# Antibody mutations at the surface of a winged helix-turn-helix protein

## The starting interface

The starting design is an antibody Fv modelled against the ArnR1-like winged helix-turn-helix domain-containing protein of Nitrososphaera viennensis. All structures and effects are computed, not measured by experiment.

Target: MFHSSDAMSSPETRIGYLARVMKVLIENDGITVTNLAMLSRTNHKRCNVLLARLEQRGFVKIRTKGKRRYVILTERGTTFARRVVEVSQLQFWLCA

Starting design: VH: EVQLQQSGPVLVKPGASVKISCKASGYDFVRSTMHWVRQSNGKSLEWIGRIHLVFGQISYKHNFKDKASLTVDKSSSTAYMELHSLTSEDSAVYYCARGRLAYWGQGTTLTVSS VL: QAVVTQESALTTSPGETVTLTCRSSTGAGMDGFSANWVQEKPDHLFTGLIAGSSNGNPGVPARFSGSLIGDKAALTITGAQTEDEAIYFCALLEIDIYVFGGGTKLTVL

Folding the sequences together gives this model.
Amino acid sequence: MFHSSDAMSSPETRIGYLARVMKVLIENDGITVTNLAMLSRTNHKRCNVLLARLEQRGFVKIRTKGKRRYVILTERGTTFARRVVEVSQLQFWLCA
Amino acid sequence: EVQLQQSGPVLVKPGASVKISCKASGYDFVRSTMHWVRQSNGKSLEWIGRIHLVFGQISYKHNFKDKASLTVDKSSSTAYMELHSLTSEDSAVYYCARGRLAYWGQGTTLTVSS
Amino acid sequence: QAVVTQESALTTSPGETVTLTCRSSTGAGMDGFSANWVQEKPDHLFTGLIAGSSNGNPGVPARFSGSLIGDKAALTITGAQTEDEAIYFCALLEIDIYVFGGGTKLTVL
């Protein structure tokens, strides 16, 4: 408990991090930002940076309901997310 | 392979409560959202609600929030839906589904008869 | 809450391309909504075909695809087969809840 608790505490590539987030989004429709960060083993700050980039590119929409912010994959975002997960899995098999 | 096994058919009288189970296998149960849906008289589907497993967040369709109670037992990978104050209008086939509605249980027939 | 509208019935023939549509009464979220398509075959056999993507879910025949056409979600069957005769439901995600359409009965003659 004496070192960083951020999402990159294990040696992971940027596509590996993206794949963890994408897998959660594929499996959990309309998830809150808080639950997405927790299930993806990342923090709010890092998660929000990624979400902002995804939203800018039309891969997600951020919607507010009450005090909670929800993440919704667009059609393009779902296609992108599945390809990211596939590439990450292929990279694992090729490099193992 | 994803499998969702639901509890068997139920016949009850009006006013009763019933608890329907949905056991998941072949998948990481805790990272998934479980949805509940019903189909009355072989017609349209009604989405009832979902339960997200890590923080127990639940979303209900407004008209079901006083009718249904969703729970989960992580140790047995089983989701539950309890239905309250049943009337004949609640007679339907009830389904659990997951994976963004990709995988469905076999259905649980509920008959509410006086 | 939104009302989701689908064609009540469509008829096609084996080998033809058919497109089923799905529309929200409010239009809200159509530019970012996640449209899911579910097939019901006899004896209450439900299969999720599409989960907000152009490609089908794992194990779904390649002839099934999803898209957005204007303000509607669409399910296209390219080269329909007799076993595709079924009821097709669309489900639209409204932030954190799903709303189902009334279903389209597809007849393949």
């Amino acid at each position: 408990m004496f070192h960083s608790s951020d999402a990159m505490s294990s040696p992971e590539t940027r596509i590996g991090y993206l794949a963890r987030v994408m897998k959660v989004l594929i499996e959990n429709d309309g998830i809150t930002v808080t639950n997405l960060a927790m299930l993806s083993r990342t923090n709010h700050k890092r998660c929000n940076v990624l979400l902002a980039r995804l939203e800018q590119r039309g891969f997600v929409k951020i919607r507010t309901k009450g005090k909670r912010r929800y993440v919704i994959l667009t059609e393009r975002g779902t296609t992108f997310a599945r390809r990211v997960v596939e590439v990450s899995q292929l990279q694992f098999w090729l490099c193992a | 392979e994803v499998q969702l096994q639901q509890s068997g058919p139920v016949l009850v009288k009006p006013g009763a409560s019933v608890k329907i189970s949905c056991k998941a296998s072949g998948y990481d149960f805790v990272r998934s959202t479980m949805h509940w849906v019903r189909q009355s008289n072989g017609k349209s589907l009604e989405w009832i609600g979902r339960i997200h497993l890590v923080f127990g967040q639940i979303s209900y369709k407004h008209n079901f929030k006083d009718k249904a109670s969703l729970t989960v037992d992580k140790s047995s990978s089983t989701a539950y839906m309890e239905l309250h104050s049943l009337t004949s209008e609640d007679s339907a086939v009830y389904y659990c589904a997951r994976g963004r509605l990709a995988y469905w249980g076999q259905g649980t027939t509920l008959t509410v008869s006086s | 809450q939104a009302v989701v509208t689908q064609e009540s019935a469509l008829t096609t023939s084996p080998g033809e391309t058919v497109t089923l549509t799905c529309r929200s009464s409010t239009g809200a979220g159509m530019d970012g909504f996640s449209a899911n398509w579910v097939q019901e075959k006899p004896d209450h056999l439900f299969t999720g075909l599409i989960a907000g993507s152009s490609n089908g879910n794992p194990g779904v025949p390649a002839r099934f695809s999803g898209s957005l056409i204007g303000d509607k979600a669409a399910l296209t069957i390219t080269g329909a087969q007799t076993e595709d005769e079924a009821i097709y439901f669309c489900a639209l995600l409204e932030i954190d809840i799903y709303v189902f359409g009334g279903g389209t009965k597809l007849t393949v003659l």

Numbering is sequential along each chain, and antibody residues are marked heavy or light. Heavy CDR-H2 lies against target Asn35, Met38 and Leu39, while heavy Arg100 pairs with target Asp29. Light CDR-L3 covers the strands bearing target Arg63, Lys65 and Tyr70, and light CDR-L2 follows the helix bearing target Thr78 and Arg82.

## CDR-L3 and neighbouring loops

For proline in place of light Asp96 and phenylalanine in place of light Tyr98, the model expects binding to fall relative to the start. Proline gives up the salt bridge to target Lys65, and phenylalanine lacks the hydroxyl that bonded to target Asp29. Either loss could be responsible.

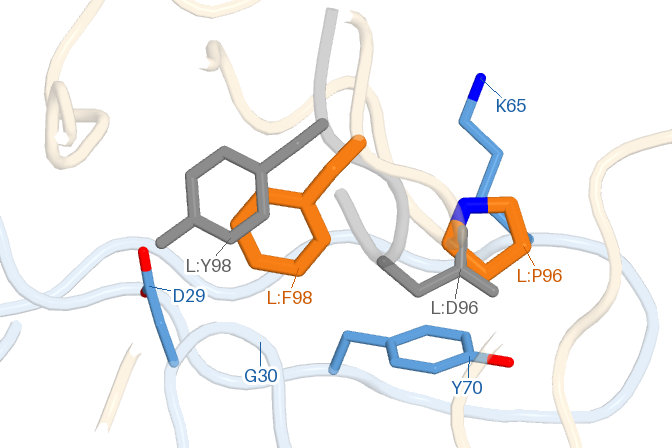
Light Asp96Pro and Tyr98Phe near target Asp29, Lys65 and Tyr70, with old side chains gray, new ones orange and target residues blue. Dashes in these pictures mark polar contacts in a single prediction; the text counts only contacts that most of the models share.

Checked in silico, histidine in place of heavy Phe55 with methionine in place of light Asp96 looks like a large downgrade. The original residues contact target Met38, Lys65 and Tyr70. The mutant cannot be placed reliably, so its contacts offer no explanation.

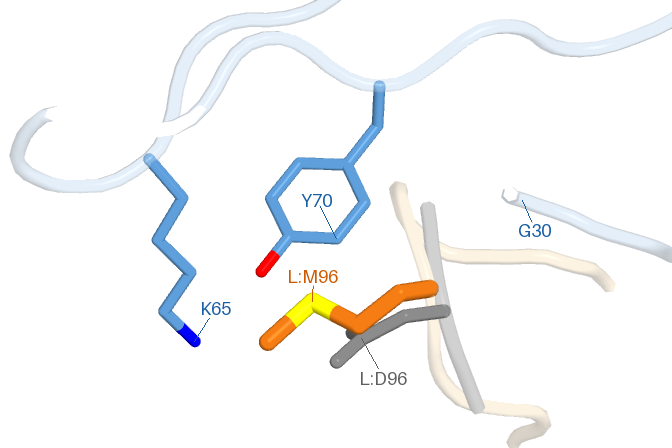
Light Asp96Met near target Gly30, Lys65 and Tyr70.

Once methionine is in place of heavy Val54 and leucine in place of light Phe33, predicted affinity is higher. Methionine keeps valine's contact with target Leu39. Leucine settles against target Ile72, whereas phenylalanine only grazed target Glu75, so added hydrophobic packing may contribute. This design becomes the running best.

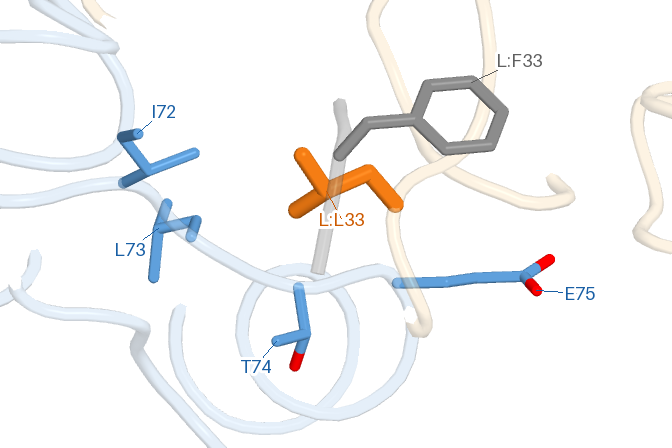
Light Phe33Leu near target Ile72, Thr74 and Glu75.

For glutamate in place of heavy Gln57 and phenylalanine in place of light Ile95, the model expects weaker binding. Glutamate keeps the hydrogen bond to target Asn35 and adds a salt bridge to target Arg68. The ring also reaches target Thr64, but light Asp96 loses its packing against target Lys65, suggesting that phenylalanine disturbs its neighbour.

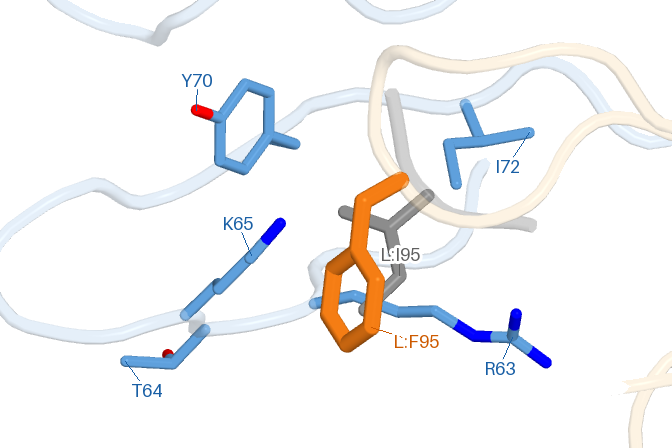
Light Ile95Phe near target Arg63, Thr64, Lys65 and Tyr70.

In silico, phenylalanine in place of light Leu33, arginine in place of light Ser34 and leucine in place of light Ile95 look like a major downgrade. Arginine gains a salt bridge to target Asp29 and takes up the target Ile72 contact that phenylalanine gives away. However, light Leu68 and Asp96 lose packing against target Glu75 and Lys65, respectively, which may outweigh that gain.

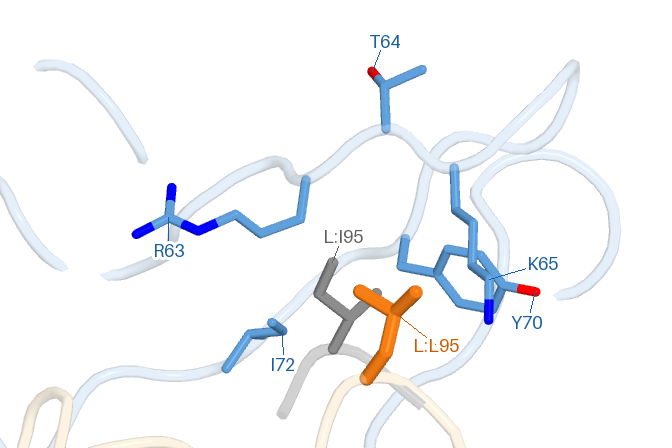
Light Ile95Leu near target Arg63, Lys65 and Tyr70.

## CDR-L2 and the other light loops

With arginine in place of light Ser54 and isoleucine in place of light Asn57, predicted affinity is lower. Both original residues are marginal contacts in the running best. Arginine pairs with target Glu75, but isoleucine finds no lasting partner. Light Ser53 also loses its hold on target Thr78 and Arg82, a plausible cost.

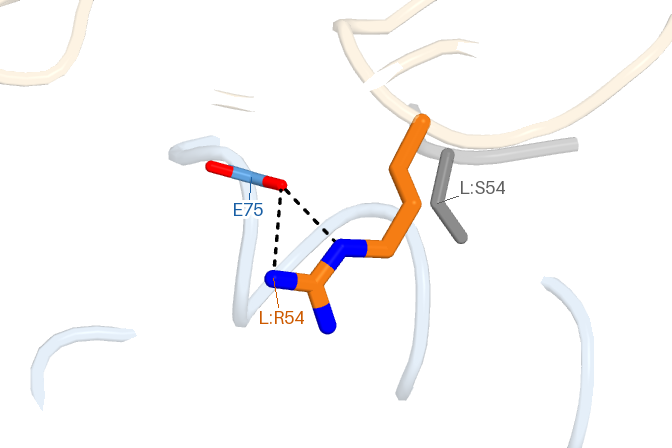
Light Ser54Arg near target Glu75.

For tryptophan in place of light Asp31, glutamine in place of light Gly52 and phenylalanine in place of light Asp96, the model expects binding to fall sharply. Tryptophan gains packing across the target strands, and glutamine bonds to target Thr78. The likely price is the loss of the salt bridge to target Lys65, the backbone bond from light Gly32 to target Glu75, and the packing of light Leu33 against target Ile72.

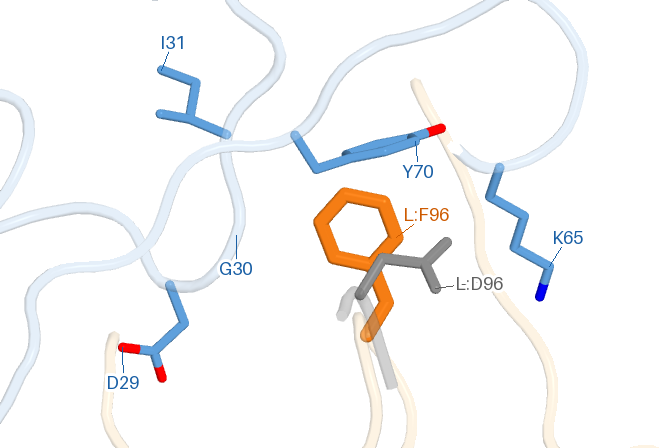
Light Asp96Phe near target Asp29, Lys65 and Tyr70.

## The heavy loops and the light flank

Checked in silico, leucine in place of heavy His52 with glutamate in place of heavy Gln57 looks like an upgrade. Leucine trades a hydrogen bond to target Asn28 for packing against target Ile31 and Asn35, still touching Leu39. Glutamate again pairs with target Arg68, and heavy Arg98 gains a salt bridge to target Glu27. A nonpolar residue plausibly suits this patch, although neither mutation is tested alone. Both enter the running best.

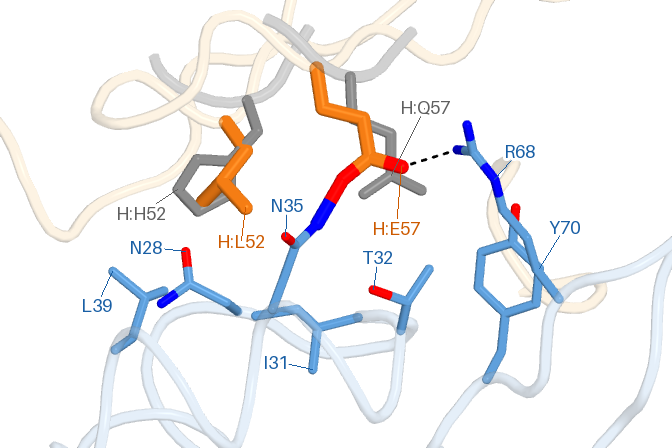
Heavy His52Leu and Gln57Glu near target Ile31, Asn35, Leu39 and Arg68.

Once arginine is in place of light Ser53 and leucine in place of light Ile95, computed affinity drops. Arginine exchanges contacts with target Thr78 and Thr79 for a salt bridge to target Glu86, but sits near the positive target Arg82. Leucine touches the same residues as isoleucine, yet light Asp96 loses its salt bridge to target Lys65, suggesting that side-chain branching matters here.

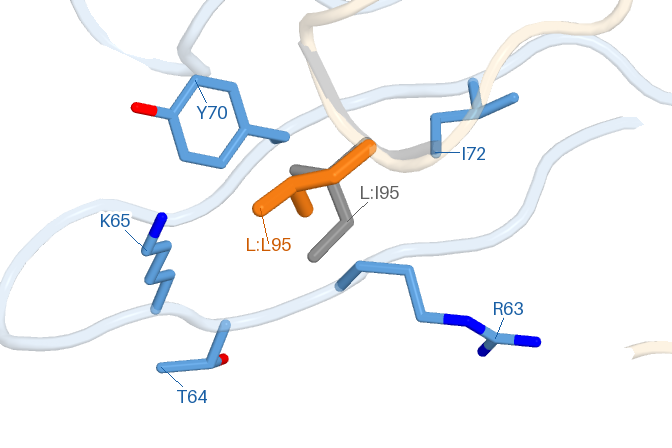
Light Ile95Leu near target Arg63, Lys65, Tyr70 and Ile72.

For leucine in place of heavy Phe55 and asparagine in place of heavy Gly99, the model expects binding to hold. Leucine covers target Asn35, Met38 and Leu39 as the ring did. Glycine's backbone bond and the heavy Arg98 salt bridge, both to target Glu27, disappear at little apparent cost. The running best is unchanged.

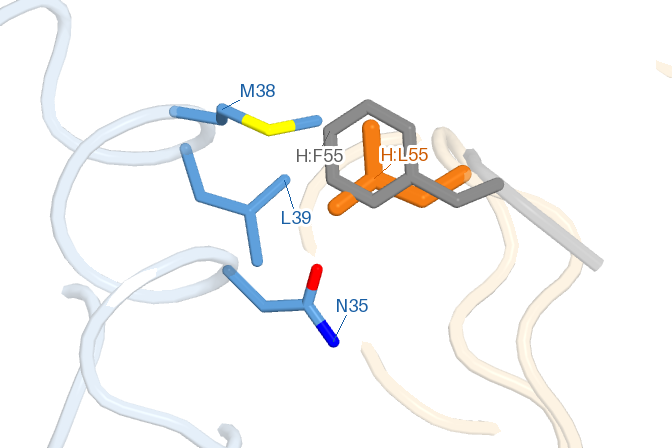
Heavy Phe55Leu near target Asn35, Met38 and Leu39.

In silico, serine in place of light Gly52, phenylalanine in place of light Leu93 and methionine in place of light Ile95 look like a large downgrade. Serine still bonds to target Thr78, and phenylalanine adds contact with target Gly30. Methionine, however, loses target Tyr70, while light Ser34 and Ser53 lose packing against target Glu75 and Thr78. The light chain may therefore sit less well.

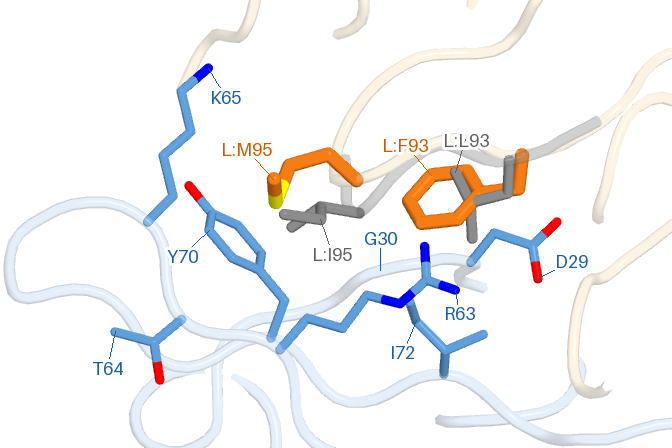
Light Leu93Phe and Ile95Met near target Asp29, Gly30, Lys65 and Tyr70.

With arginine in place of heavy Gly99 and alanine in place of light Gly56, predicted affinity is lower. Arginine loses the backbone bond to target Glu27, and alanine loses a faint contact with target Arg82. Because asparagine shed the same target Glu27 contacts without a net penalty, a lost bond from heavy Arg31 to the target Leu39 backbone may matter more.

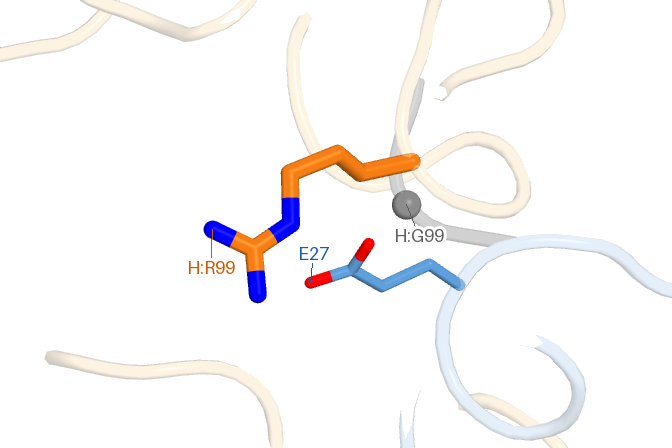
Heavy Gly99Arg near target Glu27.

## CDR-L1 and the surrounding interface

For serine in place of heavy Gly99 and tyrosine in place of light Ser34, the model expects about the same binding. Serine maintains a hydrogen bond to target Glu27, and tyrosine rests against target Glu75 like its predecessor. Neither mutation is carried forward.

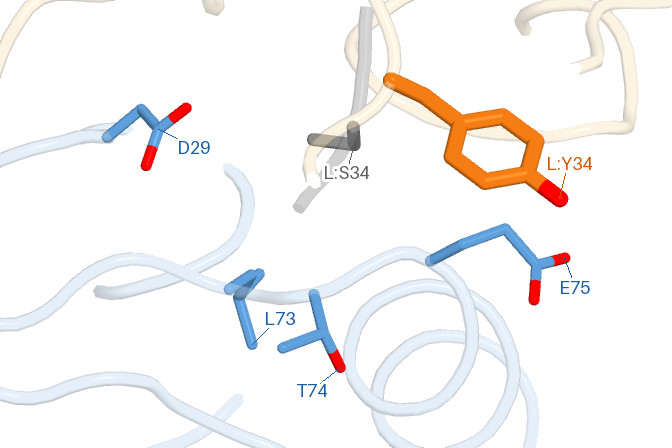
Light Ser34Tyr near target Asp29, Thr74 and Glu75.

Checked in silico, glutamine in place of heavy Leu52 with tyrosine in place of both light Leu33 and light Ile95 looks like a downgrade. Glutamine loses target Ile31 and Asn35, and light Tyr33 trades packing against target Ile72 and Thr74 for a hydrogen bond to target Arg63. Light Tyr95 reaches target Thr64, but light Asp96 again separates from target Lys65. Any of these losses could contribute.

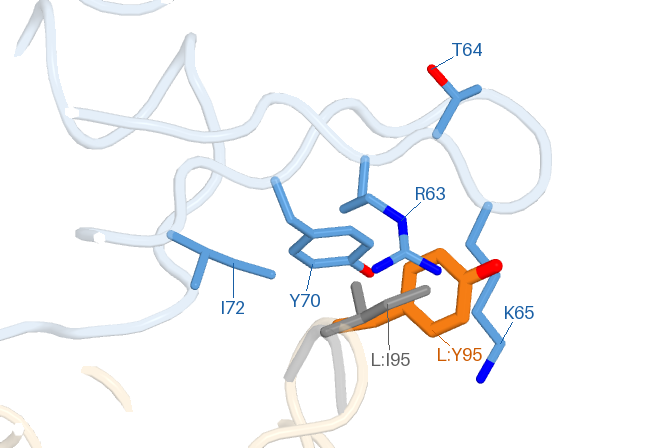
Light Ile95Tyr near target Arg63, Thr64, Lys65 and Tyr70.

Once tyrosine is in place of heavy Thr33, glycine in place of light Ser34 and aspartate in place of light Asn55, predicted affinity is higher. Tyrosine gives up a side-chain hydrogen bond to target Asn28, keeps the backbone one, and lies against target Asn28 and Ile31. Glycine largely releases target Glu75. Where asparagine only brushed target Arg82, aspartate bonds to it through the backbone and pairs with target Arg83. Added packing and complementary charge may both help, and all three mutations are kept.

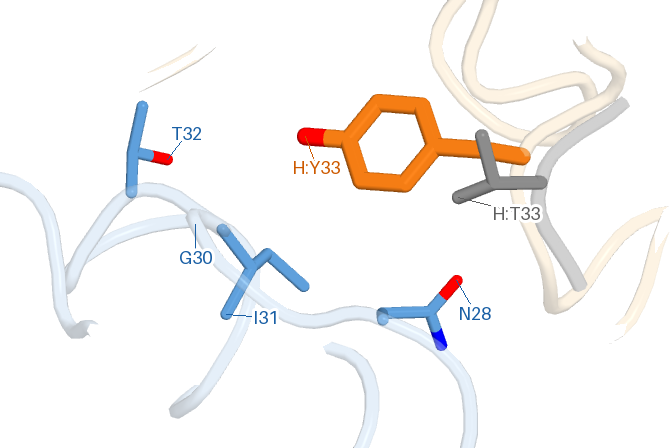
Heavy Thr33Tyr near target Asn28, Gly30 and Ile31.

## The whole interface

This last design is the overall best and is predicted to bind far better than the start, with a confidently modelled interface. It carries heavy Tyr33, Leu52, Met54 and Glu57, and light Leu33, Gly34 and Asp55.

Final design: VH: EVQLQQSGPVLVKPGASVKISCKASGYDFVRSYMHWVRQSNGKSLEWIGRILLMFGEISYKHNFKDKASLTVDKSSSTAYMELHSLTSEDSAVYYCARGRLAYWGQGTTLTVSS VL: QAVVTQESALTTSPGETVTLTCRSSTGAGMDGLGANWVQEKPDHLFTGLIAGSSDGNPGVPARFSGSLIGDKAALTITGAQTEDEAIYFCALLEIDIYVFGGGTKLTVL

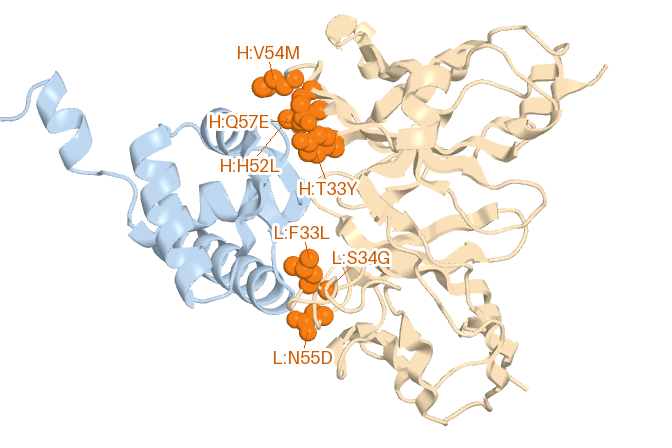
The final complex, with the target pale blue, the antibody pale orange and side chains that differ from the start as orange spheres.

Because the mutations come in groups, preferences at single positions are inferences. The predictions favor nonpolar side chains at heavy 52, 54 and 55 around target Leu39, tyrosine at heavy 33 against target Ile31, and leucine at light 33 against target Ile72. Around this packing they favor complementary charges: heavy Arg100 with target Asp29, light Asp96 with target Lys65, and light Asp55 with target Arg83.

The predictions also favor keeping light Ile95 and Asp96, since every design that replaces either fares worse. Along the target helix from Glu75 to Arg83, they favor small hydrogen-bonding residues at light 52 to 54 over larger ones such as arginine. Extra bulk or a new salt bridge is disfavored when it costs the light chain its established contacts.